Substitutions in a nanobody against a bacterial Ig-like domain

The target was a bacterial Ig-like domain-containing protein from a marine sediment metagenome: MAITSNLAGPSFQDAPAWERIVTQIWATGDGHAEQSQTVNINGILQKIVLKASSVTGNPTVTLTIDDNGDNEIFNSGAKADGATYTFSVYEPISGIMKIAVDPSADPGGSSQTLTVVITLRGIR

The starting nanobody, numbered sequentially along its chain, was: QVQLVESGGGLVQAGGSLRLSCAASGITSDILMLGWYRQAPGKERELVAGIILVDGGTYYADSVKGRFTISRDNAKNTVYLQMNSLKPEDTAVYYCAAIMSLDSKKTYWGQGTQVTVSS

The predicted pose of the binder on its target:
């Protein structure tokens, strides 16, 4: 009788990486109130990518991440619009994280959108 | 190149429904969102609804929440705007748009489709 492996799909050893994407949007005239979303993550956060679209109002965006105990575990500082920023971290995380983005100004211009895409990558 | 072709506009009485379609081609990885803008006479073009390509997340302007629904058929590369409970204030030219992830100033536009809601 031949022994058959059941490792056809991902395993902890073969697929340790994970990714989550969070998007937040402000349209011209929405103002710049902070927006937040929650994500459920278990693992070690190792990479954060913050991508903010270019808009006429030239806002900065500040990304913060709070853990399940409401402790701030990451703060990007103010980052100009129209660029992609990457951060290397090492944060063991478990449970519900709050992802918040605080723009400094309305997108401005005419019929524009400030789009902020946050990519979280890590291992479990 | 990105090309957007709208259809489905027309005349409808208040309380009625219309479904707009946008056939999209040439969508590249630098496009974040497909959406619908509208422009009433004498007003600026405003974002009405959007759908984020990577995760299907949606955005709605407050004036249309609960009445309009955006959806996407990935197989046809088509975006729909279902407009219910239409009001005369919804009268506008509706534009399909493709919004880039890094440059909102450089948005791709369709030619527009007229929606007229009679009272």

All structures and effects on binding were computed predictions, and none was measured.

The first design placed glutamine at the binder's Ile99, a CDR3 residue that only grazed target Thr113 and Thr115. Interaction with the target was predicted to be essentially unaffected. Glutamine hydrogen-bonded to both threonines, perhaps only repaying the cost of taking these polar groups out of water. The starting nanobody remained the baseline.

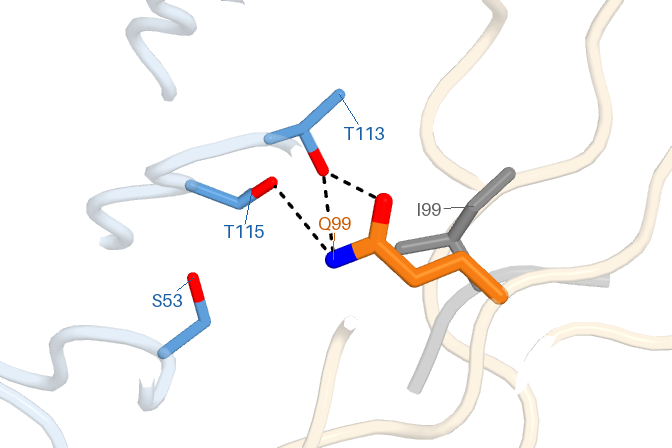
Glutamine (orange) in place of Ile99 (gray), with target Ser53, Thr113 and Thr115 (blue). Here and below, any dashes link polar atoms that lie close in one sampled model; the text follows the consensus of the predictions, so the two can differ.

Valine was tried in place of CDR3 Ser104, which lay against target Thr113, hydrogen-bonded to its backbone and paired backbone to backbone with target Ser54. Predicted binding was far looser than the baseline's. No reliable pose emerged, but valine lacks a hydroxyl, and its branching may have crowded this close polar fit.

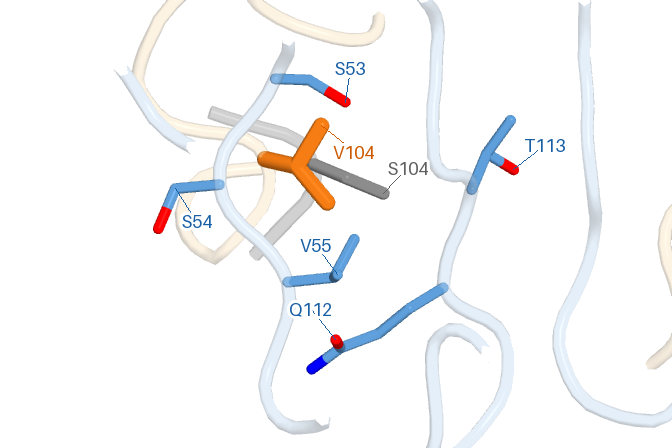
Valine in place of Ser104, with target Ser53, Ser54, Val55, Gln112 and Thr113.

The neighbouring Asp103, which brushed target Ser53 and Ser54, was changed to serine. With serine in place, modelled binding was weaker, and the pose was uncertain. So little contact did not explain the loss, though aspartate may have helped shape the loop.

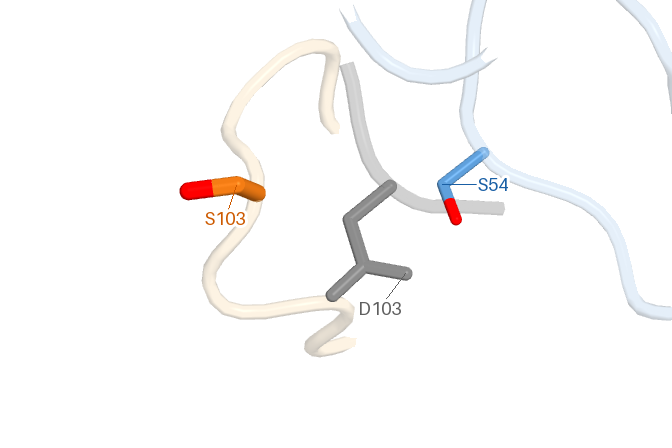
Serine in place of Asp103, laid onto the baseline pose, with target Ser54.

In CDR2, lysine replaced Asp55, which had only marginal contact with target Ile21 and Thr23. Carrying lysine, the binder was expected to attach about as firmly as before. Lysine packed against Ile21 while binder Val54 lost that contact, suggesting that one had simply substituted for the other.

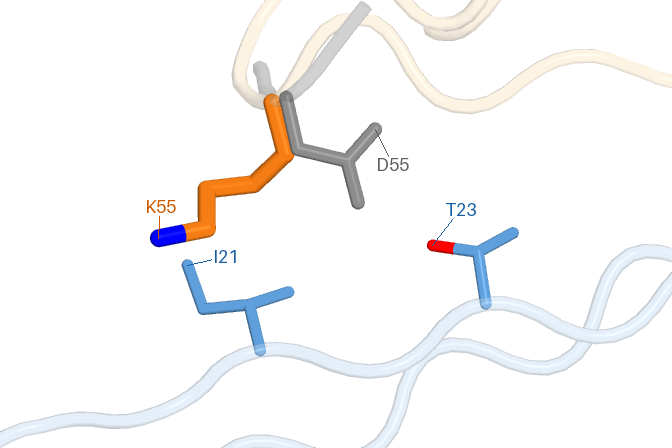
Lysine in place of Asp55, with target Ile21 and Thr23.

The same aspartate was next changed to methionine. This variant was predicted to bind about as well as the baseline. Methionine also took over Ile21 from binder Val54. Binder Ser104 gained a hydrogen bond to target Ser53, but binder Ile52 lost its contact with Thr23 and binder Tyr59 its bond to target Asp30. Gains and losses apparently cancelled.

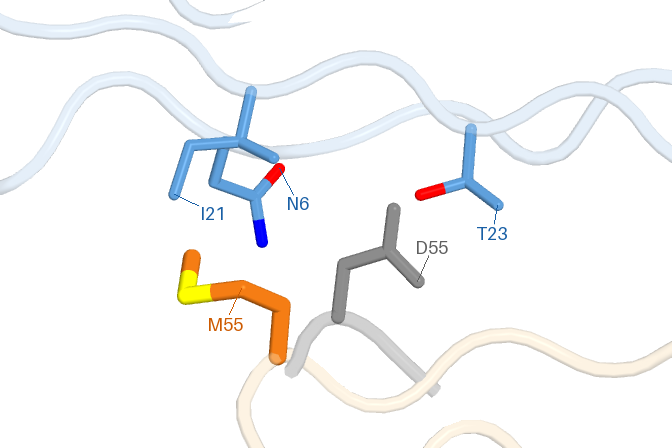
Methionine in place of Asp55, with target Asn6, Ile21 and Thr23.

Valine was then put in place of CDR2 Ile52, which rested on Thr23 and Ile25 of a target strand. The prediction was a better binder. Valine kept Thr23 and gave up Ile25, while binder Tyr59 gained contact with target Ala27. Removing one carbon may have let CDR2 settle more comfortably on the strand. This design became the baseline.

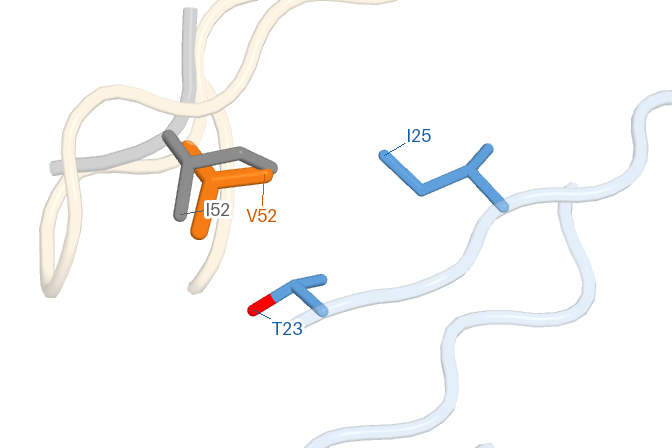
Valine in place of Ile52, with target Thr23 and Ile25.

Histidine replaced CDR3 Leu102, which in the starting model had packed against target Lys51 and Ala83 and paired with the backbone of target Ser54. Interaction was predicted to be strongly disfavoured, and no dependable pose was found. A rigid, polar ring probably fitted poorly where leucine had met the hydrocarbon parts of lysine and alanine.

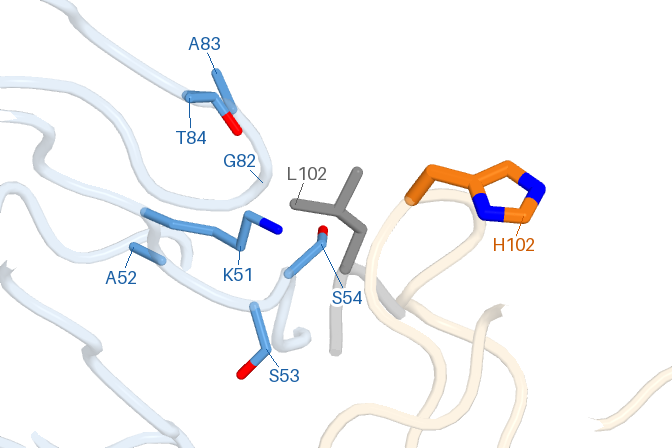
Histidine in place of Leu102, with target Lys51 to Ser54 and Gly82 to Thr84.

Asparagine was tried in place of binder Asp55, which in the Val52 baseline hydrogen-bonded to target Thr23. Computed binding was far tighter. Asparagine bonded instead to the backbone of target Ile21, and the backbone of binder Ser101 gained a hydrogen bond to target Thr115. Lysine and methionine had brought no gain on the earlier baseline, so removing the negative charge was probably not the whole reason. A short amide, able to donate a hydrogen bond as aspartate cannot, seemed to suit the strand. The baseline now carried Val52 and Asn55.

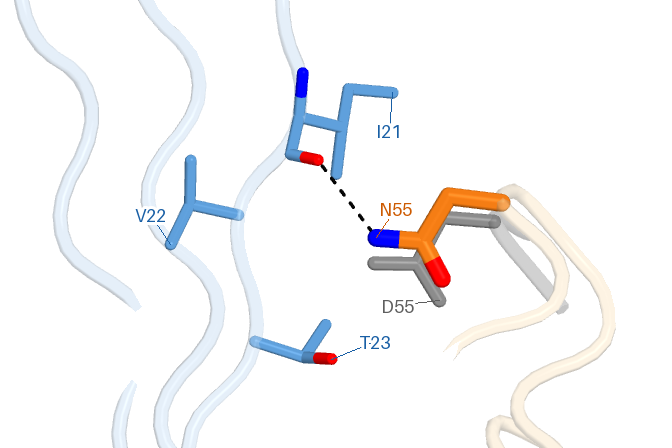
Asparagine in place of Asp55, with target Ile21, Val22 and Thr23.

Glutamine in place of binder Ile99 was tested on this baseline, where isoleucine still only grazed target Thr113 and Thr115. With glutamine in place, predicted binding was weaker. It bonded to both threonines and the Thr113 backbone, and a few packing contacts appeared elsewhere. However, binder Leu32 lost target Val117, binder Met33 lost target Ile25, and the Ser101 bond disappeared. A substitution that had been neutral earlier apparently disturbed this improved fit.

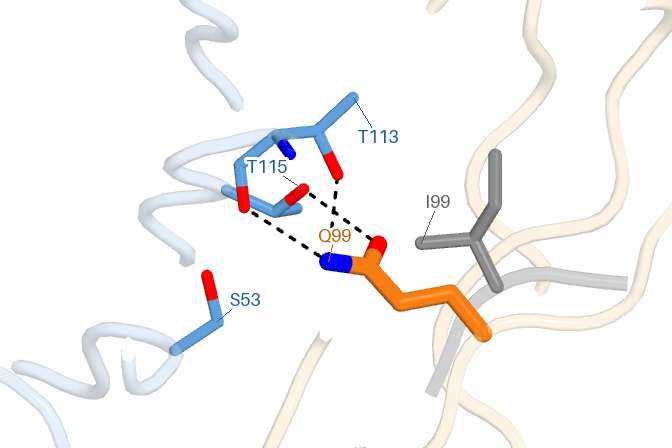
Glutamine in place of Ile99, with target Ser53, Thr113 and Thr115.

Isoleucine replaced CDR2 Val54, which packed against target Ile21. Carrying it, the binder was expected to hold with about equal firmness. Isoleucine made the same contact, so its extra carbon seemed to find nothing useful to cover. Valine was retained.

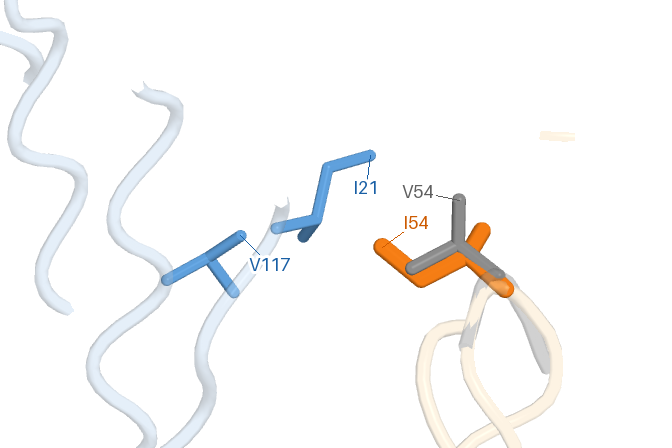
Isoleucine in place of Val54, with target Ile21 and Val117.

Arginine was introduced at CDR2 Gly57, which had no persistent contact with the target. The variant was a much weaker binder in the model. Arginine packed against and hydrogen-bonded to target Gln37, but the pose shifted and binder Ser104 lost its bonds to the backbones of target Ser54 and Thr113. The bulky side chain probably gained its contact at the expense of CDR3's seating.

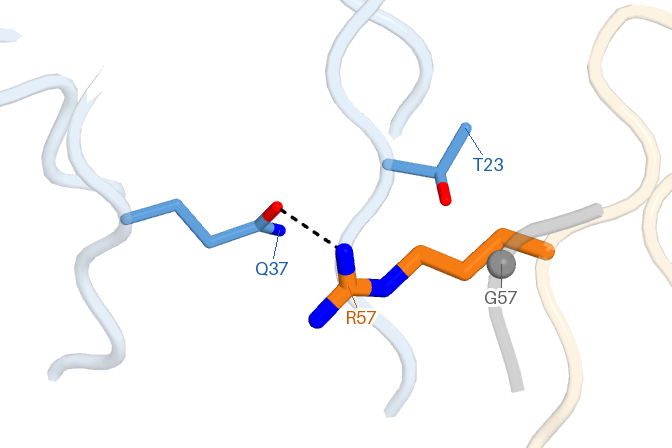
Arginine in place of Gly57, with target Thr23 and Gln37.

Serine replaced the binder's own Asp30, a CDR1 residue without steady target contact. The prediction was a worse binder. Serine made no lasting contact either, yet the bond from binder Ser101 to target Thr115 was lost. The effect was presumably indirect, and the contacts did not reveal its cause.

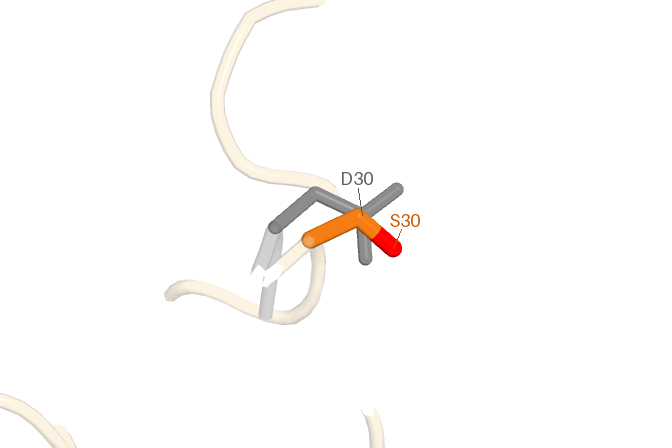
Serine in place of binder Asp30, with no target residue close enough to be drawn.

Aspartate was put in place of CDR3 Lys106, which likewise had no regular partner on the target. Interaction was computed to be heavily disfavoured. Aspartate did not engage the target. Although binder Asn55 gained packing on Ile21, CDR3 lost the Ser101 bond, the contact of Leu102 with target Lys51 and the packing of Ser104 on target Thr113. Reversing the charge may have altered the loop's shape.

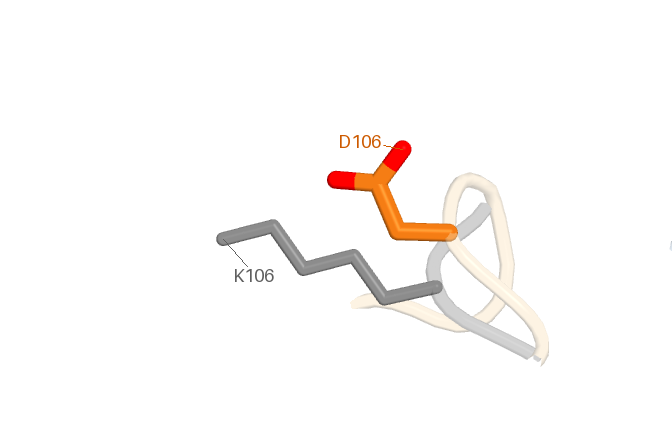
Aspartate in place of Lys106, with no target residue close enough to be drawn.

Proline replaced CDR3 Met100, which lightly touched target Thr115. Modelled binding was looser than the baseline's. Proline lost that touch, and the adjacent Ser101 lost its bond to Thr115, although binder Asp103 and Lys105 gained packing on target Ser54 and Gln112. Proline's ring probably constrained the backbone where it needed to meet the target strand.

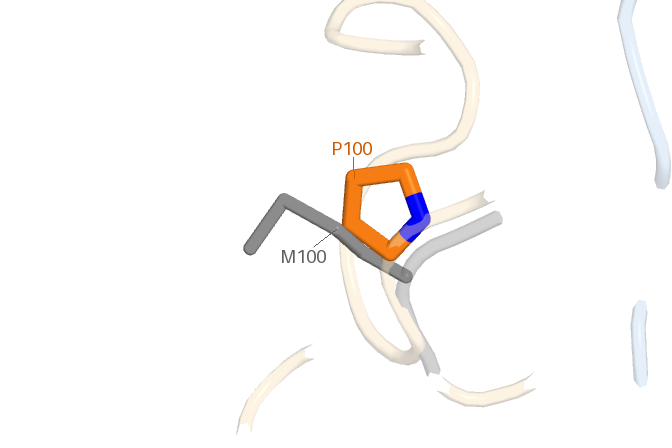
Proline in place of Met100, with no target residue close enough to be drawn.

Lysine was tried in place of CDR2 Tyr59, which lay against target Ile25 and Asp30 and hydrogen-bonded to the latter. With lysine in place, predicted binding was far weaker. Despite its opposite charge, lysine did not pair with target Asp30 and kept only Ile25. Binder Tyr37 traded its bond to the backbone of target Ser111 for one to Thr113, and new contacts from binder Ile99 and Ser104 did not compensate. The ring at position 59 had probably supplied both a broad packing surface and a well-placed hydroxyl.

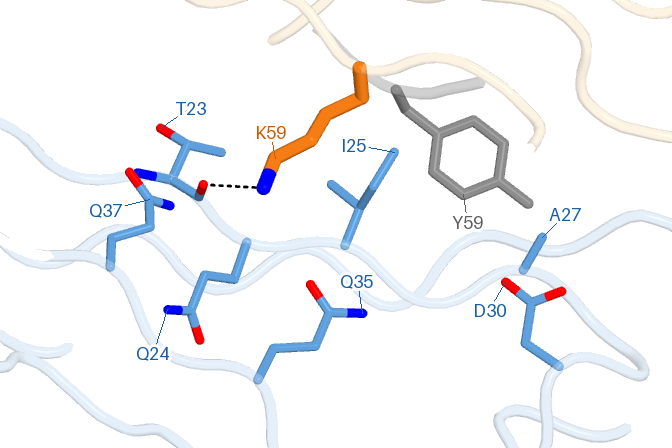
Lysine in place of Tyr59, with nearby target residues including Ile25, Ala27 and Asp30.

The best design overall carried valine in place of Ile52 and asparagine in place of Asp55. It was predicted to bind far better than the starting nanobody, with moderate confidence in the modelled interface. Its sequence was: QVQLVESGGGLVQAGGSLRLSCAASGITSDILMLGWYRQAPGKERELVAGIVLVNGGTYYADSVKGRFTISRDNAKNTVYLQMNSLKPEDTAVYYCAAIMSLDSKKTYWGQGTQVTVSS

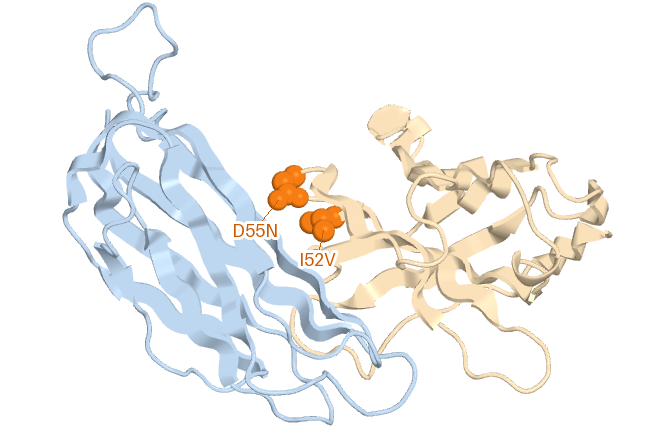
The final complex, with the target pale blue, the binder pale orange and the substituted side chains as orange spheres.

Along the target strand bearing Ile21, Thr23 and Ile25, the predictions favoured compact CDR2 side chains: valine at binder position 52, valine or isoleucine at 54, and asparagine at 55 to bond with the backbone. Tyrosine at 59 bridged target Ile25 and Asp30. In CDR3 they favoured aliphatic Leu102 against target Lys51 and small, polar Ser104 against Thr113, both paired with the backbone of target Ser54. The backbone bond from Ser101 to target Thr115 accompanied the largest gain and vanished in several designs predicted to be weaker. Binder Leu32, Met33 and Leu47 added nonpolar packing, and framework Tyr37, Glu44 and Arg45 bonded to target Ser110 and Ser111, though none of these six was varied.

The predictions argued against arginine at binder position 57, lysine at 59, proline at 100, histidine at 102 and valine at 104, and glutamine at 99 offered no benefit. They also favoured keeping the binder's Asp30, Asp103 and Lys106, despite their scant contact with the target. New contacts were generally worth little when they displaced the existing fit.